The binder covers a surface where the target's N-terminal helix lies beside a β-strand, with neighbouring loops extending the patch. Exposed methionines and valines make parts of it hydrophobic, and charged side chains lie around them. The target is a bacterial metallopeptidase family protein, possibly a single domain of it, and the binder is a nanobody.

Target sequence: METIEFEKLAARAMRRLPRWFRERLDNVVVTVRPAPTRAQAARFGRGLLGLYEGVPLLDRGAFYSGAMPDKITLFKSNIEAGCADAGEVEAKVRHTLMHEIAHHFGMSDEELLEKGLY

Starting nanobody: EVQLLESGGGLVQPGGSLRLSCAASGFTIEINFLSWVRQAPGKGPEWVSGIIWYNGRTYYADSVKGRFTISRDNSKNTLYLQMNSLRAEDTAVYYCARATIEGGEPVFEYRGQGTLVTVSS

Folding the sequences together gives this model.
């Protein structure tokens, strides 16, 4: 699908996340890229669906004194791979977001299953 | 095509106010961190303020906290910067940018020419 339509689905998926996840997105920006960079693919695999990245305040340079949010990047081509329709794309976006948030904030896949959040 | 078009700059006296606008199009604004970045003569870019569009959470550089207010109008896909209590050191070209983090560093994507704010007697 077109990037703008994928982005609309991603925005909808974010609003539909369970409360625990939505609360953790309060200080996180979600972005979309066509595919991982070569460096990202080398580090995390070519099939990377999402990536959580944070920047400590002190690493923002001498003139950037303030807090900025963390970032989750969604990799459009990899998420769309094997999806039959927009509903499947939205579901895969949702699961990707939940996985990245859970991994970063310390909830295991086992805990997610136990709580019925997967 | 991504468009970020700044307006509202001008000449103002110290203590004065201005409101900058940025019209955004060609992307889904909700999944972006939109920012104001300024560049004073002879200096590097300085991040000023940003907003997570989908929830409205705002962020400010320490140098502008309490004086500047970032806001949005969802119906117009327009970002604003209300600048109050302006000082000479606020003189700069102000850019609207999409901000992200790449390899642990902030990266700003600019698409317009910026809008000049001059604070002078």
């Amino acid at each position: 699908m077109e990037t703008i339509e994928f982005e609309k689905l991603a925005a909808r998926a974010m609003r539909r996340l369970p409360r625990w996840f939505r609360e953790r997105l309060d200080n996180v920006v979600v972005t979309v890229r066509p595919a991982p960079t070569r460096a990202q693919a080398a580090r995390f695999g070519r099939g990377l669906l999402g990536l959580y990245e944070g920047v400590p305040l002190l690493d923002r340079g001498a003139f950037y004194s303030g807090a900025m949010p963390d970032k989750i990047t969604l990799f459009k081509s990899n998420i769309e791979a094997g999806c039959a329709d927009a509903g499947e794309v939205e579901a895969k976006v949702r699961h990707t977001l939940m996985h990245e948030i859970a991994h970063h904030f310390g909830m295991s896949d086992e805990e997610l299953l136990e709580k019925g959040l997967y | 095509e991504v468009q970020l078009l700044e307006s509202g700059g001008g000449l103002v006296q110290p203590g004065g106010s201005l409101r900058l606008s940025c019209a955004a199009s060609g992307f889904t604004i909700e999944i972006n961190f939109l920012s104001w970045v300024r560049q004073a003569p002879g200096k590097g870019p300085e991040w000023v303020s940003g907003i997570i569009w989908y929830n409205g959470r705002t962020y400010y550089a320490d140098s502008v906290k309490g004086r500047f207010t970032i806001s949005r109008d969802n119906s117009k896909n327009t970002l604003y910067l209300q600048m109050n209590s302006l000082r000479a050191e606020d003189t700069a070209v102000y850019y609207c940018a999409r901000a992200t983090i790449e390899g642990g560093e902030p990266v700003f994507e600019y698409r317009g020419q910026g809008t000049l704010v001059t604070v002078s007697s």

Every structure and every shift in binding described here comes from computation, with nothing measured. Residues are numbered sequentially along each chain, without an antibody numbering scheme.

At the start, CDR1 meets the target's helix around Glu7 and Ala11, CDR2 covers its Met14 and the stretch from Leu25 to Val28, and CDR3 reaches its Val55 and Lys71. Framework residues rest on the target loop carrying Met68. Each round mutates the running best, initially this starting design.

## Round 1: Y54F+G104N

Y54F+G104N is predicted to improve binding. In CDR2, Tyr54 lies against the target's Met14 and Leu25 and hydrogen-bonds to the backbone of Leu25 and Val28. Phe54 gives up those bonds and rests on the target's Met14 and Arg15. Position 104, in CDR3, makes no lasting contact as either residue. A plain aromatic ring may suit this largely nonpolar spot better, though the pairing leaves the credit uncertain. Both mutations are carried forward.

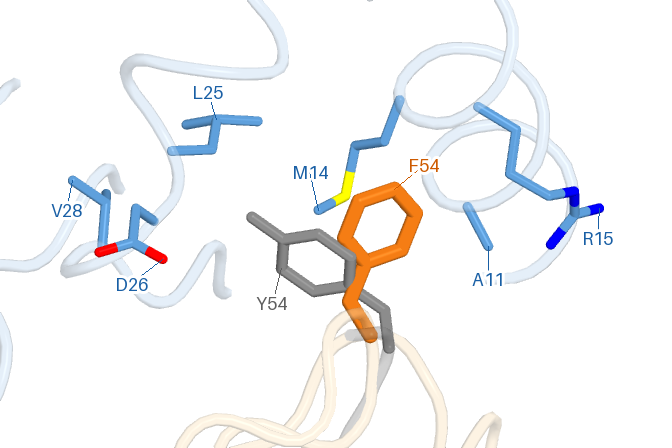
Y54F, with the old side chain in gray, the new one in orange and target residues, including Met14, Arg15 and Leu25, in blue. Only one of the repeated predictions is pictured each time, with dashes for its possible hydrogen bonds; the description keeps to bonds found in a majority of the models.

## Round 2: T28N+F54G

T28N+F54G ranks worse and is dropped. In CDR1, Asn28 keeps the contacts that Thr28 makes with the target's Glu7, but loses its Lys8 and a hydrogen bond to its Ile4 backbone. Gly54 has no side chain to cover the target's Met14 and Arg15, and the binder shifts position. Either mutation could contribute, although removing a whole ring is the more drastic change.

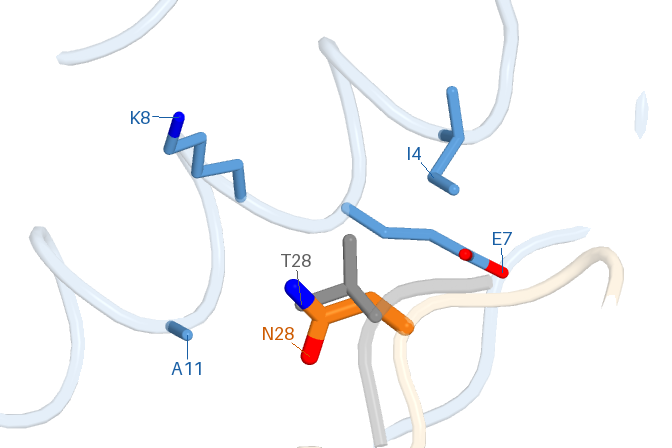
T28N beside the target's Ile4, Glu7, Lys8 and Ala11.

## Round 3: N55S

N55S brings a predicted gain and joins the running best. In CDR2, Asn55 hydrogen-bonds to the target backbone at Leu25 and Asp26. Ser55 keeps the bond to Asp26 and also nestles against that residue. Elsewhere, the binder's Glu30 and Ile31 pick up contacts while Thr28 and Tyr59 shed some. The shorter polar side chain plausibly lets the loop sit more snugly.

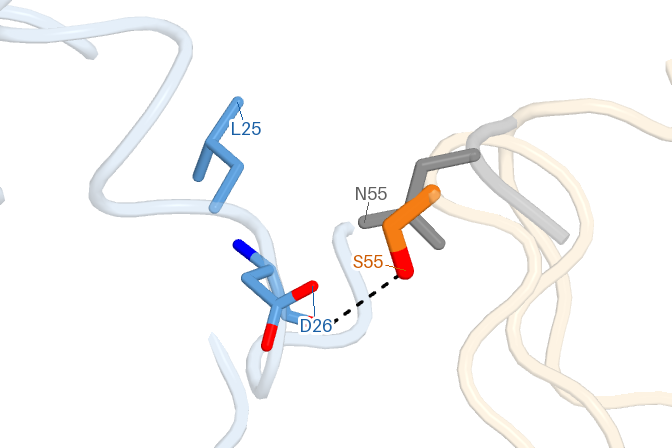
N55S with the target's Leu25 and Asp26.

## Round 4: G26V+P106F

G26V+P106F is predicted to be tolerated, without benefit, and is not kept. In CDR1, Gly26 only grazes the target's Ile4, and Val26 finds no partner. In CDR3, Phe106 meets the target's Met68 as proline already does. The binder moves, gaining a salt bridge from Arg98 to the target's Glu7 while Thr28 loses its backbone hydrogen bond to that residue. These exchanges may roughly cancel.

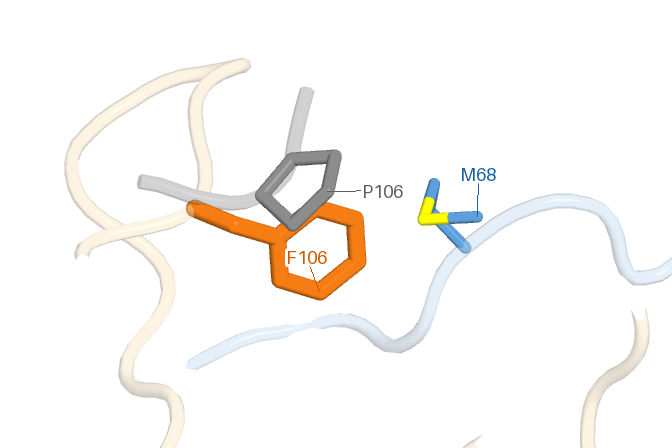
P106F next to the target's Met68.

## Round 5: I31W+I52Y+F54D

I31W+I52Y+F54D gives a large predicted loss and is discarded. The variant cannot be placed reliably on the target, so its contacts are unknown. In the running best, Ile31 of CDR1 spans the target's helix and strand, Ile52 of CDR2 covers its Asn27 to Val29 and Pro69, and Phe54 sits by its Met14 and Leu25. Crowding at either isoleucine's site, or a charge on a hydrophobic patch, could be responsible.

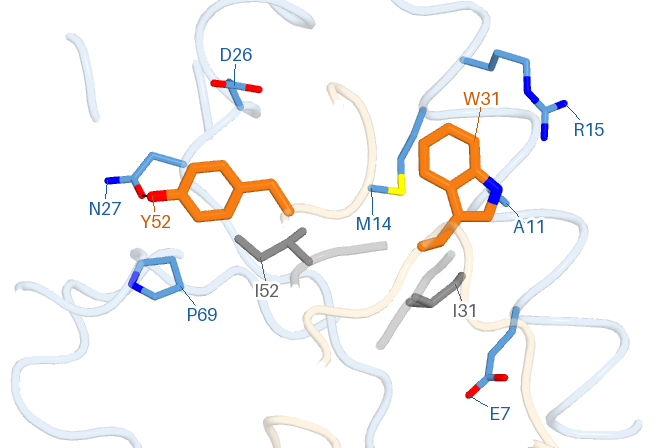
I31W and I52Y among target residues including Glu7, Ala11, Met14, Asn27 and Pro69.

## Round 6: N32S+L34M+N104G

N32S+L34M+N104G is predicted to be advantageous and becomes the running best. In CDR1, Ser32 loses asparagine's faint contact with the target's Val29 and Val30, while position 34 stays off the interface. Residue 104 returns to glycine and only skims the target. Elsewhere, the binder's Arg98 gains a salt bridge to the target's Glu7, and Tyr59 reaches the target's Ala67. The mutated residues' own contacts do not explain the result, which may reflect a change in loop shape.

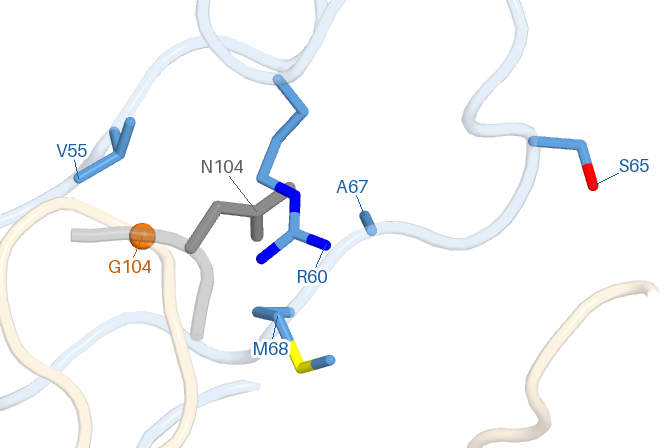
N104G with target residues including Val55, Arg60 and Met68.

## Round 7: F27A+I31Y+R98Y

Predicted affinity is far lower with F27A+I31Y+R98Y, which is set aside. The binder's Tyr31 hydrogen-bonds to the target's Glu7 but lacks isoleucine's contact with its Ala11. In CDR3, Tyr98 forfeits the salt bridge to that glutamate. Phe27 hardly meets the target, though its ring may support CDR1 from within in a way alanine cannot. Each mutation has a plausible cost, and none is isolated here.

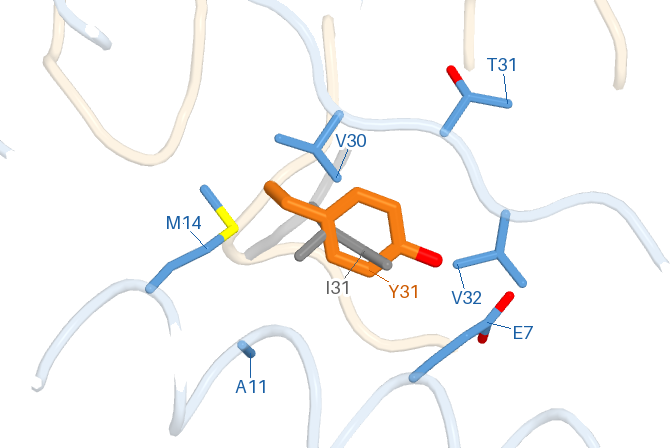
I31Y amid target residues including Glu7, Ala11, Met14 and Val30.

## Round 8: F54G+T100D

F54G+T100D ranks far worse, leaving the running best unchanged. Asp100 in CDR3 forms a salt bridge with the target's Lys71, which Thr100 only brushes. Gly54 loses the ring's contacts with the target's Met14, Arg15 and Leu25, and the binder's Trp53 moves onto part of that patch. If the missing ring is the main cost, neither this stand-in nor the new charge pair makes up for it.

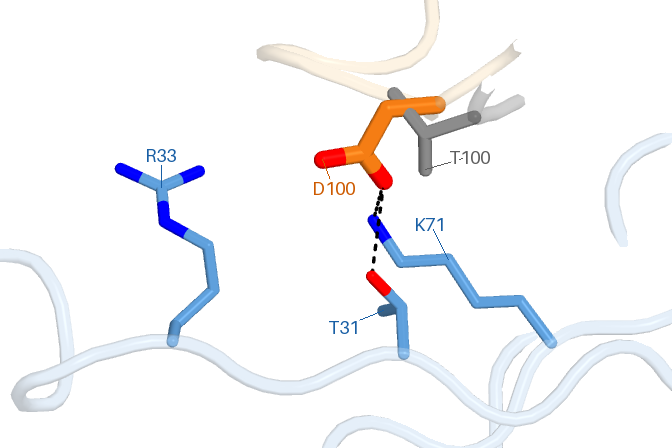
T100D near the target's Thr31, Arg33 and Lys71.

## Round 9: T28F+F54G

T28F+F54G is predicted to be severely damaging and is not kept. The binder's Phe28 lies on the target's Ile4 and Lys8 without the hydrogen bonds that Thr28 makes. Gly54 again leaves the target's Met14 to Trp53, and neighbouring Ser55 lets go of the target's Asp26. F54G has now ranked lower with three different partners, which suggests that the ring matters.

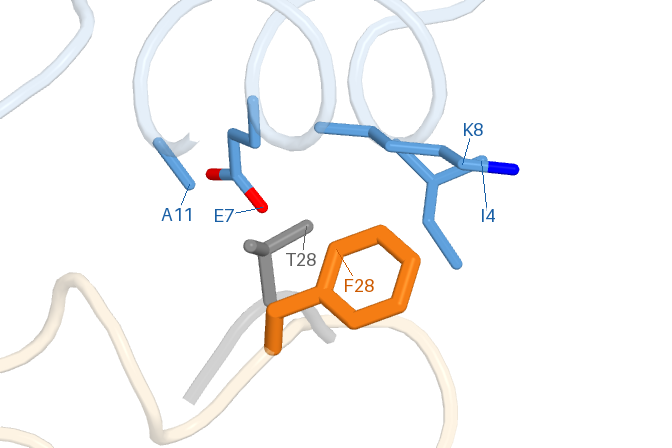
T28F alongside the target's Ile4, Glu7, Lys8 and Ala11.

## Round 10: I31W

I31W alone causes a large predicted loss and is rejected. Trp31 keeps isoleucine's contacts with the target's Glu7, Ala11 and Met14 and adds Ala10 and Val30. However, the binder's Thr28, Glu30 and Tyr59 all give up contacts. The indole probably takes more room than the gap between helix and strand offers, disturbing how the binder sits. Touching more residues need not mean fitting better.

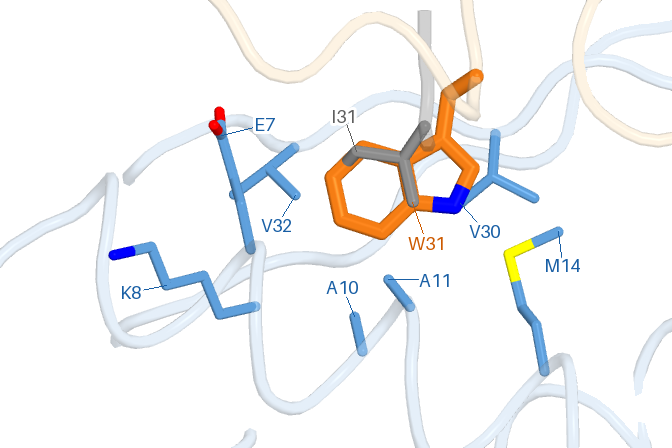
I31W with target residues including Glu7, Ala10, Ala11, Met14 and Val30.

## Round 11: R98N+G104F

R98N+G104F is predicted to impair binding, so the running best stands. In CDR3, the short, neutral Asn98 cannot replace arginine's salt bridge to the target's Glu7. Phe104 reaches the target's Pro56 and Leu58, which glycine does not, but the binder's Glu102 loses its salt bridge to the target's Lys71. The lost charge pairs may outweigh the added hydrophobic contact.

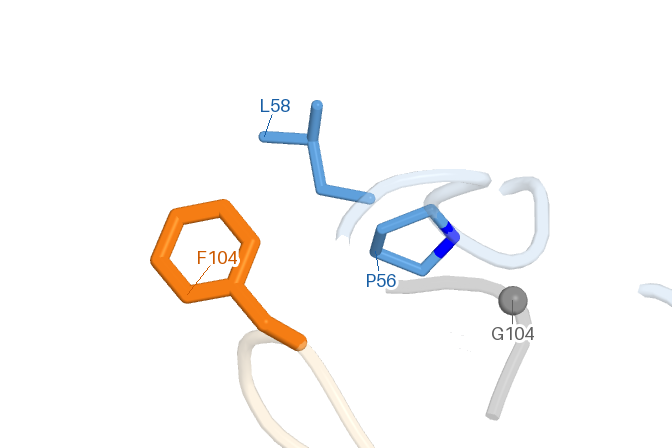
G104F by the target's Pro56 and Leu58, with the old binder laid onto the new pose.

## Round 12: I31W+F33Y+S55H

I31W+F33Y+S55H ranks far worse and is dropped. No trustworthy model of the complex emerges. In the running best, Phe33 of CDR1 covers the target's nonpolar Val29, Met68 and Pro69, and Ser55 fits against its Asp26. An added hydroxyl or a bulky histidine might disturb these sites, but I31W is strongly unfavorable alone, so its companions cannot be judged.

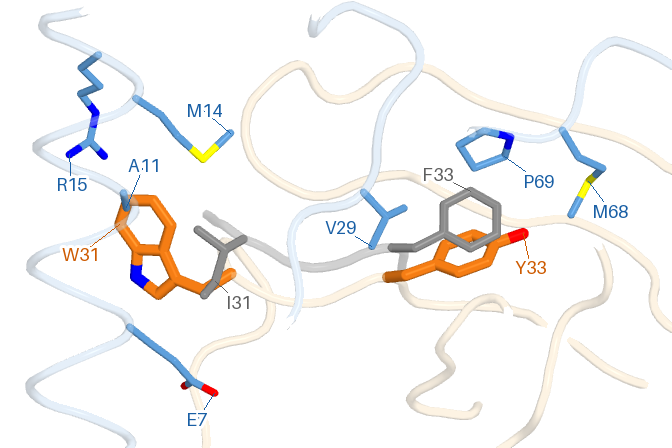
I31W and F33Y with target residues including Ala11, Met14, Val29, Met68 and Pro69.

## Round 13: T28K+I31S+G104W

With T28K+I31S+G104W, predicted affinity is much lower, and the variant is not retained. Its placement is too uncertain for contacts to explain the result. On chemical grounds, Lys28 would put a positive charge near the target's Lys8, Ser31 would offer less hydrophobic surface to its Ala11 and Met14, and Trp104 would add bulk at a flexible point in CDR3.

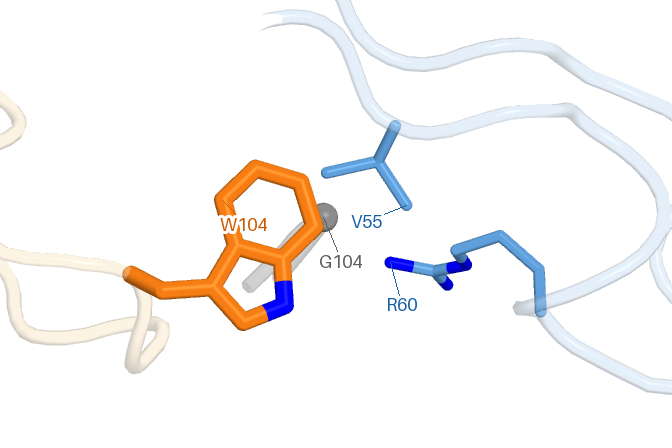
G104W near the target's Val55 and Arg60, with the variant laid onto the earlier design's pose.

## Round 14: I52W

I52W is predicted to impair binding sharply and is discarded. The binder's Ile52 touches the target's Asn27, Val28, Val29 and Pro69, whereas Trp52 loses both valines. The binder's Trp47 and Tyr59 also part from the target's Met68 and Pro69, respectively. A compact, branched side chain appears to fit against this strand, where a broad ring may hold the surrounding surfaces apart.

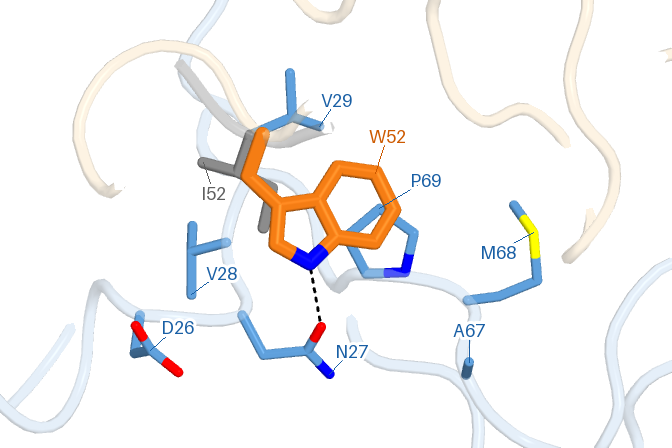
I52W among target residues including Asn27, Val28, Val29 and Pro69.

## Round 15: E30S

E30S leaves predicted affinity about the same and is not adopted. In CDR1, Glu30 rests on the target's Ala11 and forms a salt bridge with its Arg15, while Ser30 scarcely reaches either. The binder's Thr100 gains a hydrogen bond to the target's Thr31. That bond may compensate, or the salt bridge may be worth little, as is common where water competes for charges.

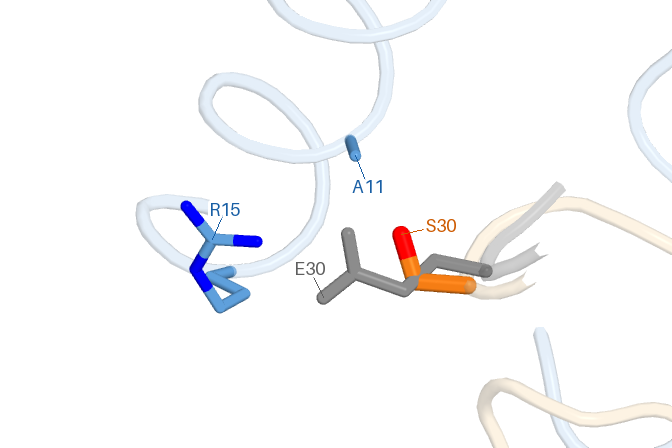
E30S beside the target's Ala11 and Arg15.

## Round 16: G103M+E105W

G103M+E105W ranks about level with the running best and does not replace it. Both original CDR3 residues are peripheral, with Gly103 grazing the target's Val55 and Glu105 its Arg60. Met103 makes no stable contact. Trp105 settles on the target's Met68, but the binder's Tyr59 loses that residue and the adjacent Ala67, so one contact seems simply to substitute for another.

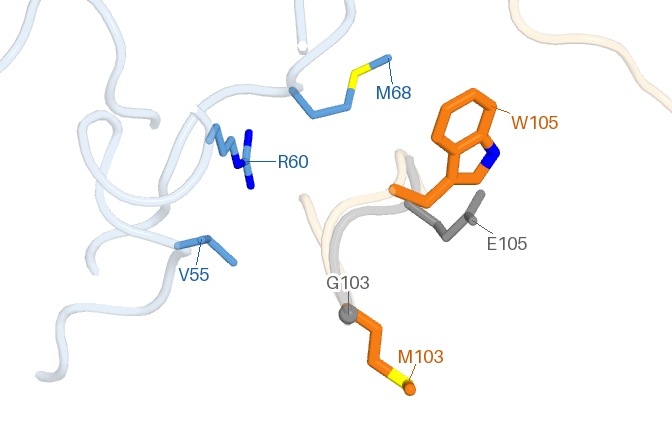
E105W and G103M with the target's Val55, Arg60 and Met68.

## Round 17: T28N

T28N by itself is predicted to be tolerated, and the running best keeps threonine. Asn28 retains the packing and backbone hydrogen bond with the target's Glu7 while losing its Ile4 and Lys8, so those latter contacts look dispensable. This points to F54G as the likelier cause of the predicted loss in round 2, although the surrounding sequence has since changed.

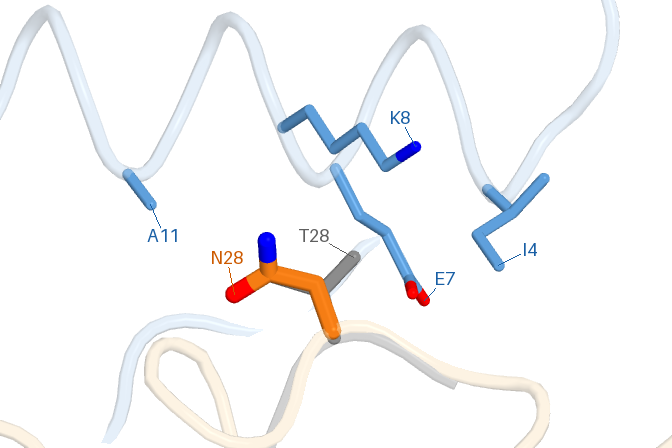
T28N with the target's Ile4, Glu7, Lys8 and Ala11.

## The overall best and what the target favors

The overall best is the design from round 6, which carries N32S+L34M+Y54F+N55S relative to the start. It ranks far better than the starting nanobody, and its interface is modelled with confidence.

Final nanobody: EVQLLESGGGLVQPGGSLRLSCAASGFTIEISFMSWVRQAPGKGPEWVSGIIWFSGRTYYADSVKGRFTISRDNSKNTLYLQMNSLRAEDTAVYYCARATIEGGEPVFEYRGQGTLVTVSS

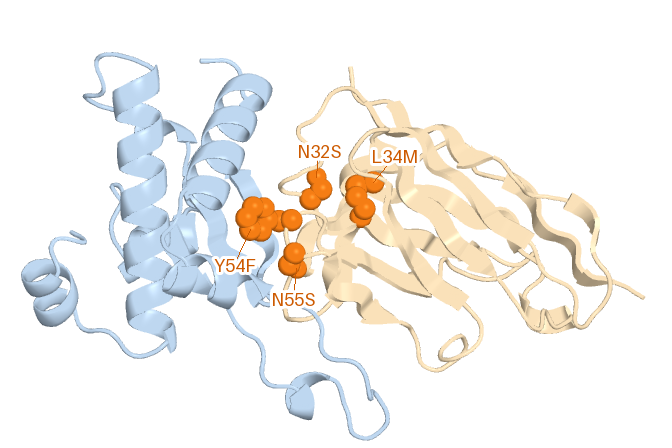
The whole final complex, with the target in pale blue, the binder in pale orange and the side chains that differ from the start as orange spheres.

The predictions favor hydrophobic side chains of well-matched size at binder positions 31, 52 and 54. Isoleucine suits position 31, against the target's Ala11 and Met14, and position 52, against its Val28, Val29 and Pro69. Phenylalanine is preferred at 54, over the target's Met14 and Leu25, though that evidence comes entirely from combined mutations. The binder's Phe33, Trp47, Tyr59, Ile101 and Pro106 cover the target loop around Met68, but their individual importance is untested.

Among polar positions, the predictions favor a small serine at 55, bonded to the target's Asp26 backbone. Arg98 appears worth keeping opposite the target's Glu7, since both variants lacking it rank lower, albeit with other mutations present. The binder's Arg57 and Glu102, never mutated, pair with the target's Asp26 and Lys71. There is room to vary positions 26, 30, 103, 105 and 106, and to use asparagine at 28, though the substitutions tried bring no predicted gain.

The changes to avoid, on these predictions, are tryptophan at 31 or 52 and removal of the ring at 54. Extra bulk or a new salt bridge is unlikely to help if it comes at the expense of the fit at these three positions.